Notebook: a nanobody against an NTF2 family protein

The target was a nuclear transport factor 2 (NTF2) family protein from Pseudomonadota, possibly a single domain of it. The binder was a nanobody of 120 residues, and both chains are numbered sequentially.

Target sequence: MDVTLDSIERETEAILAVERRRQHALIAVDLGALDALFAEDLVHVHSTGRVHDKTALLRHIERKRGFIAIERGALTIRIEGAFAVMTGPMRSLMREADGSTAWMPSFVTQVLRRDAHGWRFISFQLTVDREA
Starting nanobody: QVQLQESGGGLVQPGGSLRLSCAASGSKFSLLNFGWYRQAPGKQREQVATINALGSINYADSVKGRFTISRDNAKNTVYLQMNSLKPEDTAVYYCNADYVNAYRARSESWGQGTQVTVSS

Here is the predicted structure of the unmutated complex.
């Protein structure tokens, strides 16, 4: 990883773009876009503590089709070599099976890895913000 | 270090409109979170509206529906459109920016402020 200021800014911009694409793809249930954004070794930890790999997560998203909207607060991004850690608030408006909707506020840690094709998610974990 | 310059303040009658501008330089605009804050004499500075680097927007309840924050990445400028102005909106309005990337030490920059006065 080139550590000059310009390369750090360029890589940060790329990570923000990948996060925007993840949000749009979740809401649209665009599994092809999600497949391209998730690394093959993805570990995804849901709010319940349930853990999915990439294949299980994509099937879960397809079945649930639950995201109506996603909002992120201020993000902190740290780049260390080929890895980046992104943290920040997230609130998701979710569709429930009974037709109701509810916002779920959380704080999220995401890890990305850069390869020749760009940044991809390798880890996602959240904690529900019960004090929001 | 980000430099911020506000403009667009002035004297306006109740019910009128103003558009504030905040020009940013010295850092990559697309990596900045922005906010408008205001401070009336004798009061604490309060958040009015924010727009982050991902485009997510928040408003204070007191301005929701009347004020609109936006950003123009091509012009490196953040705007606050203020409609249906009330005397209680009288304050110095400040632009604030915060850099997204934690590689640099987190730093917050403020503009010098622009006066908005709503008076008959």
């Amino acid at each position: 990883m080139d550590v000059t200021l310009d390369s750090i800014e360029r890589e940060t911009e790329a990570i923000l773009a990948v996060e925007r694409r993840r949000q749009h793809a979740l809401i649209a249930v665009d599994l092809g876009a999600l497949d391209a954004l998730f690394a093959e070794d993805l570990v995804h930890v849901h709010s319940t503590g349930r853990v999915h790999d990439k294949t299980a997560l994509l099937r879960h998203i397809e079945r649930k089709r639950g995201f109506i909207a996603i909002e992120r607060g201020a993000l902190t991004i740290r780049i260390e070599g080929a890895f980046a850690v992104m943290t920040g608030p997230m609130r998701s408006l979710m569709r429930e099976a009974d037709g109701s909707t509810a916002w779920m506020p959380s704080f999220v840690t995401q890890v990305l890895r850069r390869d020749a094709h760009g940044w991809r998610f390798i880890s996602f974990q959240l904690t529900v913000d019960r004090e929001a | 270090q980000v430099q911020l310059q506000e403009s667009g303040g002035g004297l306006v009658q109740p019910g009128g409109s103003l558009r504030l501008s905040c020009a940013a330089s010295g850092s990559k605009f697309s990596l900045l979170n922005f906010g408008w804050y205001r401070q009336a004499p004798g009061k604490q500075r309060e958040q009015v509206a924010t727009i982050n680097a991902l485009g997510s927007i928040n408003y204070a309840d007191s301005v929701k529906g009347r004020f609109t924050i936006s950003r123009d990445n091509a012009k490196n400028t953040v705007y606050l459109q203020m409609n249906s102005l009330k005397p209680e909106d009288t304050a110095v309005y400040y632009c604030n920016a915060d850099y997204v990337n934690a590689y640099r030490a987190r730093s917050e920059s403020w503009g010098q402020g622009t006066q908005v006065t709503v008076s008959s």

Everything below, structures and outcomes alike, was computed, not measured: plausible predictions from a structural model that still await verification.

In the starting model, the nanobody sat across a target helix (Ile8 to Gln23) and the strands and loop from Glu71 to Ile79. In CDR1, binder Lys28 formed a salt bridge with target Glu13, Ser30 hydrogen-bonded to the same glutamate, and Leu31 lay against Glu9, Thr12 and Glu13. In CDR2, the side chains of Asn52 and Ser56 hydrogen-bonded to the target backbone around Arg72, while Leu54 nestled among Leu16, Glu19, Arg72 and Leu75. In CDR3, Val100 met Ile77, Asn101 hydrogen-bonded to Thr12, Ala102 paired backbone to backbone with Ile77, and Tyr103 rested on Ile8. This design was the first running best.

1. The first mutant carried R106F, late in CDR3. Arg106 had made only slight contact with target Ala74. Predicted affinity was about unchanged, so the running best stood. Phe106 found no lasting partner on the target, which fits a position at the margin of the interface.

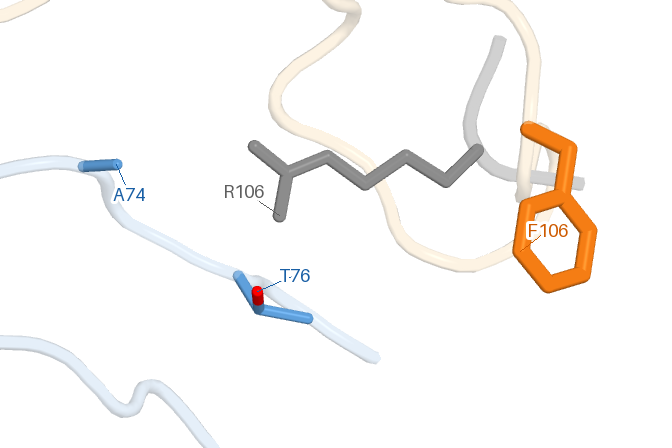
Close-up of R106F with target residues Ala74 and Thr76; the old side chain is gray, the new one orange and the target's residues blue. The close-ups each come from a single predicted structure, whose polar contacts are dashed; a bond that most other predictions lack is treated as absent in the text.

2. The next mutant combined S30Y in CDR1 with R106W in CDR3. Ser30 had hydrogen-bonded to target Glu13, and Arg106 had grazed Ala74. The pair was predicted to weaken binding and was dropped. The model gave no reliable placement for either new side chain. A bulky ring where a small serine had met Glu13 may have been the problem, but the two mutations were not separated.

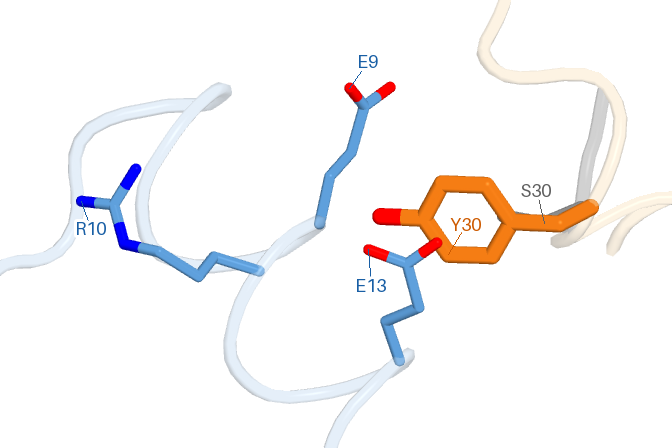
Close-up of S30Y, laid onto the earlier design's pose, with target residues Glu9, Arg10 and Glu13.

3. Here the mutation was Y103N, in CDR3, where Tyr103 had rested on target Ile8. The modelled interaction became far stronger, and Y103N was carried forward in the new running best. Asn103 touched Ile8, Arg78 and Ile79, paired backbone to backbone with Ile77, and used its side chain to hydrogen-bond to the backbone of Ile79. Neighboring Asn101 also gained contact with Thr76. A likely reason is that asparagine is smaller than tyrosine yet still polar enough to bond with an exposed strand.

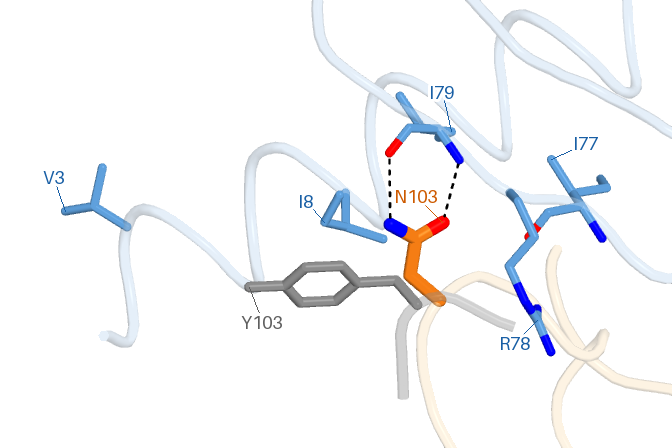
Close-up of Y103N with target residues Val3, Ile8, Ile77, Arg78 and Ile79.

4. G55S changed a CDR2 glycine that had no lasting contact with the target. The mutant ranked level with the running best, which was kept. Ser55 made no lasting contact either; the only gain was Arg104 of the binder touching target Leu5. A small side chain facing no partner would be expected to matter little.

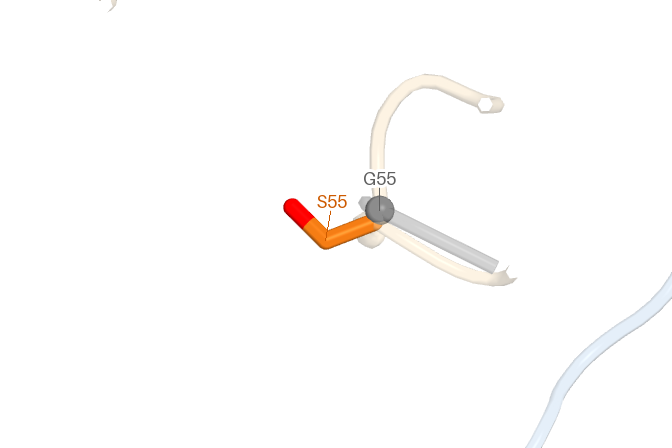
Close-up of G55S, where no target residue lies close enough to be drawn.

5. A102G trimmed a CDR3 alanine that had been in contact with target Thr12. The modelled interface deteriorated, and the mutation was not kept. Gly102 did pair backbone to backbone with Ile77, but Asn101 lost its contacts with Thr76 and its own backbone pairing with Ile77. With no side chain, glycine could not replace alanine's contact with Thr12, which may be part of the cost.

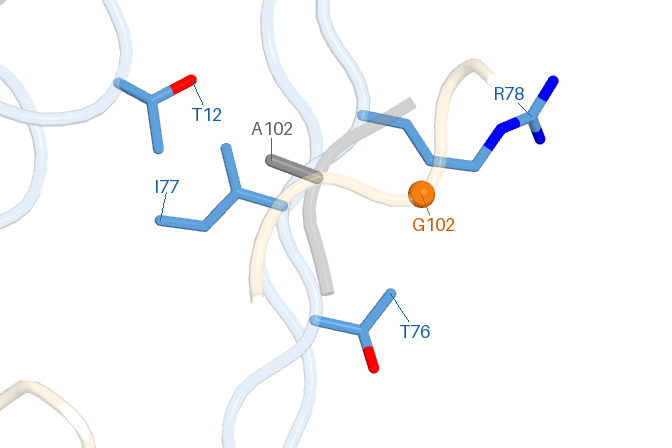
Close-up of A102G with target residues Thr12, Thr76, Ile77 and Arg78.

6. N103L returned to position 103, where Asn103 touched Ile8, Arg78 and Ile79 and hydrogen-bonded along the target strand. Predicted affinity fell sharply, and Asn103 stayed. Leu103 kept only its contact with Ile79, and Asn101 moved from Thr76 to Thr12. Leucine is close to asparagine in size but its side chain cannot hydrogen-bond, so lost polarity is the probable reason.

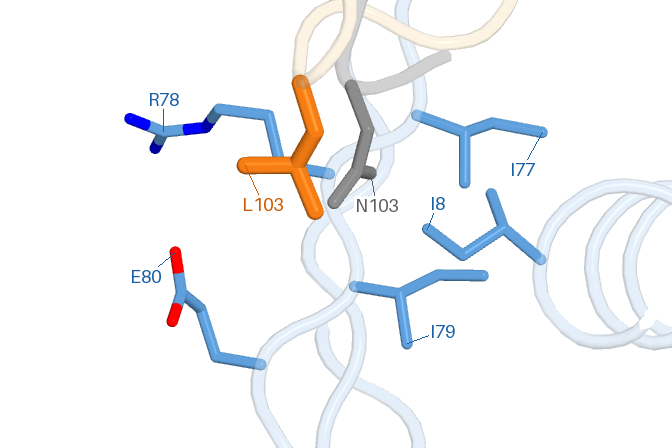
Close-up of N103L with target residues Ile8, Ile77, Arg78, Ile79 and Glu80.

7. This mutant joined L31I in CDR1 to V100K in CDR3. Leu31 had covered target Glu9, Thr12 and Glu13; Val100 had only lightly touched Leu16, Leu75 and Ile77. The pair ranked worse and was discarded. Ile31 kept all of leucine's contacts and added Leu16, while Lys100 still made only light contact. Asn101 again lost Thr76. The contacts at position 31 do not account for the fall, and the pair leaves the cause open.

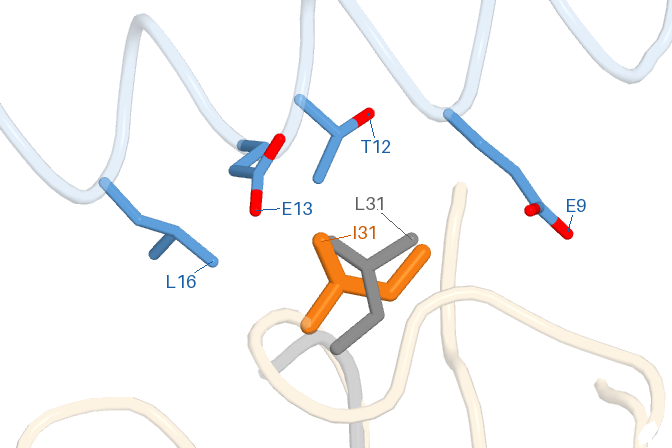
Close-up of L31I with target residues Glu9, Thr12, Glu13 and Leu16.

8. L54R in CDR2 came with Y99K in CDR3. Leu54 had been enclosed by target Leu16, Glu19, Arg72 and Leu75, and Tyr99 had lightly touched Glu9. The modelled interaction became far weaker, and neither mutation was retained. Neither new side chain could be placed with confidence. Putting a positive charge among Leu16, Leu75 and Arg72 is a reasonable suspect, though Y99K may have contributed.

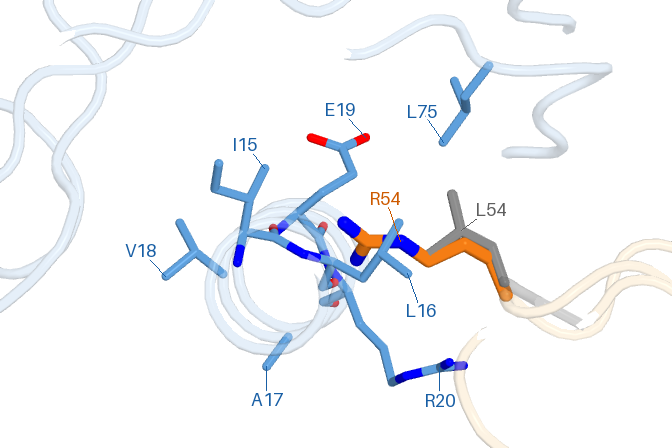
Close-up of L54R, laid onto the earlier design's pose, with target residues Ile15, Leu16, Ala17, Val18, Glu19, Arg20 and Leu75.

9. L31I reappeared, now with N52Y in CDR2. Leu31 touched target Glu9, Thr12 and Glu13, and the side chain of Asn52 hydrogen-bonded to the backbone of Arg72. This mutant was predicted to strengthen binding, and both mutations joined Y103N in the new running best. Ile31 reached Leu16 as well, Tyr52 lay on Gly73 and Ala74, and Val100 gained Thr12 and Leu75. The broader surface of tyrosine may have helped, but the two mutations cannot be credited separately here.

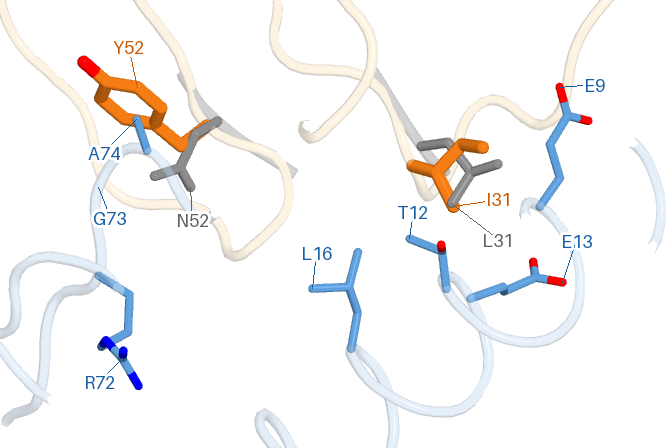
Close-up of L31I and N52Y with target residues Glu9, Thr12, Glu13, Leu16, Arg72, Gly73 and Ala74.

10. V100K was now made alone. Val100 touched target Thr12, Leu75 and Ile77. The predicted strength of binding hardly moved, and valine remained. Lys100 lay against Ala74 and Thr76 and paired backbone to backbone with Ile77. Lysine's long carbon chain can still make such contacts, which may be why the swap was tolerated.

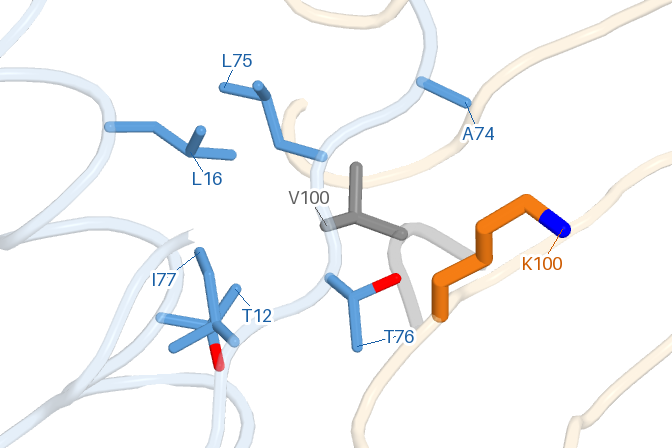
Close-up of V100K with target residues Thr12, Leu16, Ala74, Leu75, Thr76 and Ile77.

11. I31A and L54K were made together. Ile31 covered target Glu9, Thr12, Glu13 and Leu16; Leu54 touched Leu16, Glu19, Arg20, Arg72 and Leu75. The modelled interface deteriorated severely, and the running best was unchanged. Neither replacement had a dependable position. The mutant gave up greasy bulk at one site and put a charge at the other, either of which could plausibly hurt; their shares are unknown.

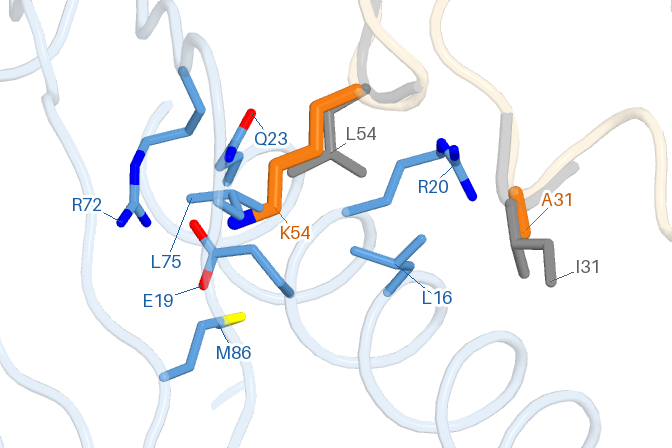
Close-up of L54K and I31A, laid onto the earlier design's pose, with target residues Leu16, Glu19, Arg20, Gln23, Arg72, Leu75 and Met86.

12. A102G was paired with R104Y, both in CDR3. Ala102 now only lightly touched target Ile8, Thr12 and Ile77, and Arg104 had no lasting contact. The mutant ranked about even, so neither mutation was adopted. Gly102 paired backbone to backbone with Ile77, and Tyr104 settled on Ile8. With alanine's contacts already slight, glycine may have had less to lose than before, or Tyr104 may have compensated.

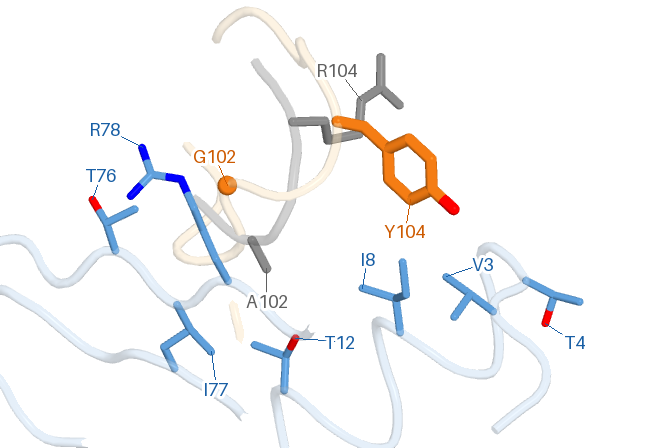
Close-up of A102G and R104Y with target residues Val3, Thr4, Ile8, Thr12, Thr76, Ile77 and Arg78.

13. I31P tested proline where Ile31 covered target Glu9, Thr12, Glu13 and Leu16. It was predicted to weaken binding, and isoleucine was kept. Pro31 only skimmed Thr12, Glu13 and Leu16 and lost Glu9. Proline's compact, rigid ring probably could not fill the space that isoleucine did.

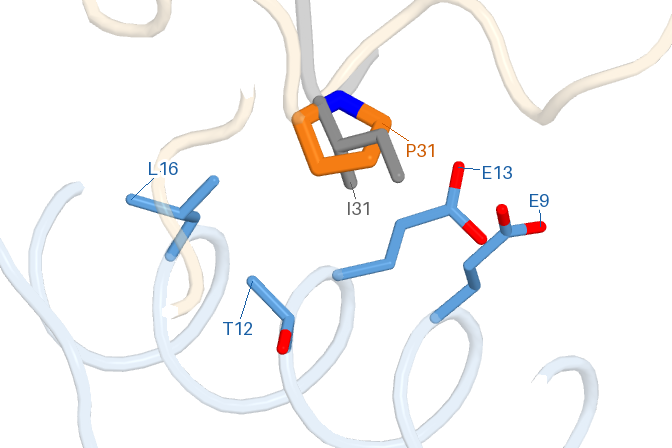
Close-up of I31P with target residues Glu9, Thr12, Glu13 and Leu16.

14. Y52S replaced the tyrosine lying on target Gly73 and Ala74. Predicted affinity fell, and Tyr52 stayed. The side chain of Ser52 hydrogen-bonded to the backbone of Arg72, but the contacts with Gly73 and Ala74 were gone. Serine is probably too small to cover that loop, and one hydrogen bond did not make up for it.

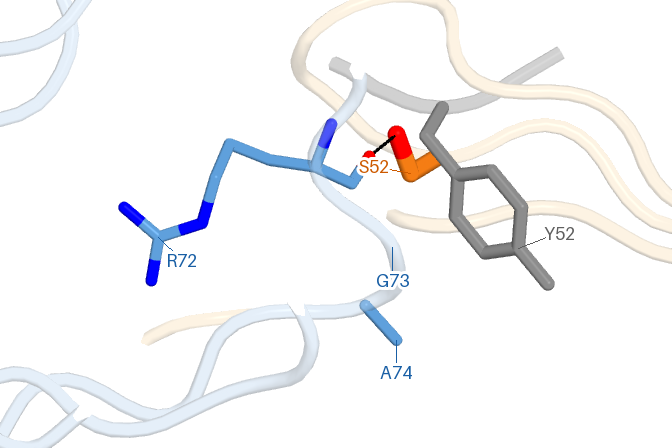
Close-up of Y52S with target residues Arg72, Gly73 and Ala74.

15. S56N altered a CDR2 serine whose side chain hydrogen-bonded to the backbone of target Arg72. The modelled interaction was neither clearly stronger nor weaker, and serine was retained. Asn56 lost that bond but rested on Glu71 and Arg72. One modest polar contact seems to have stood in for another.

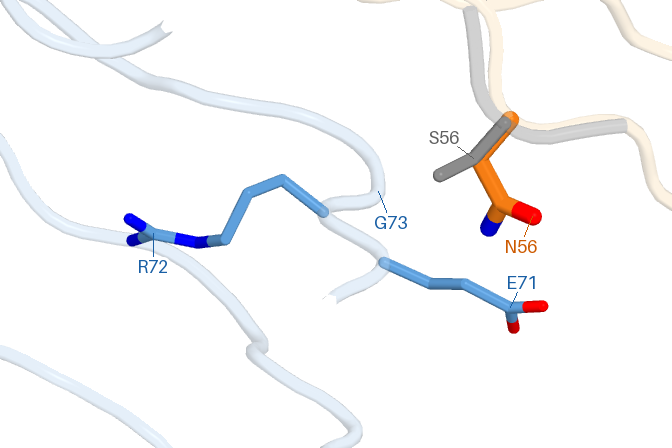
Close-up of S56N with target residues Glu71, Arg72 and Gly73.

16. K28R in CDR1 was combined with A102G in CDR3. Lys28 touched target Glu9 and formed a salt bridge with Glu13; Ala102 made only light contacts. The mutant ranked on a par with the running best and was not taken up. Arg28 formed salt bridges with Asp6 and Glu13 but also came near the like-charged Arg10, while Gly102 paired backbone to backbone with Ile77. Arginine preserves lysine's positive charge, which is consistent with the small effect.

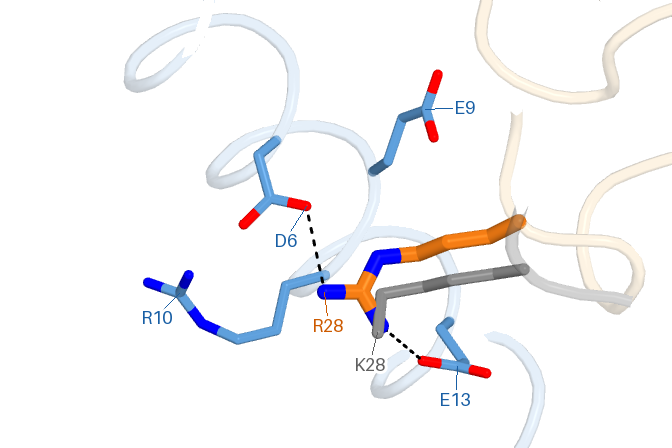
Close-up of K28R with target residues Asp6, Glu9, Arg10 and Glu13.

The overall best was therefore the mutant from trial 9, carrying L31I, N52Y and Y103N. It ranked far better than the starting design in the predictions, with moderate confidence in its modelled interface.

Final nanobody: QVQLQESGGGLVQPGGSLRLSCAASGSKFSILNFGWYRQAPGKQREQVATIYALGSINYADSVKGRFTISRDNAKNTVYLQMNSLKPEDTAVYYCNADYVNANRARSESWGQGTQVTVSS

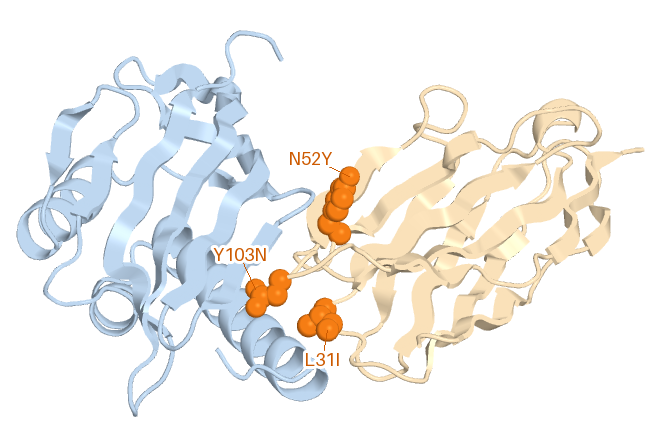
The whole final complex, with the target in pale blue, the binder in pale orange and the side chains that differ from the start as orange spheres.

What this target wants from a binder, as far as the predictions go, is clearest at position 103. There they favor asparagine, small and able to hydrogen-bond along the strand from Ile77 to Ile79; tyrosine and leucine both ranked far worse. At position 52 they favor a broad aromatic side chain over the loop at Gly73 and Ala74: serine did worse, and tyrosine arrived in a successful pair. Position 31 appears to want a branched or greasy side chain against the helix, and proline is best avoided; leucine against isoleucine was never tested alone.

Leucine at 54 looks important among Leu16, Arg72 and Leu75. Both charged replacements fell badly, though each came with a second mutation. A small polar residue at 30 and a positive charge at 28, facing Glu13, also look sensible, on thinner evidence. Positions 55, 56, 100 and 106 tolerated the single changes tried, and glycine at 102 had mixed results. Finally, shifts in the backbone pairing of Asn101 and Asn103 accompanied both neutral and weaker mutants, so they are a poor guide on their own.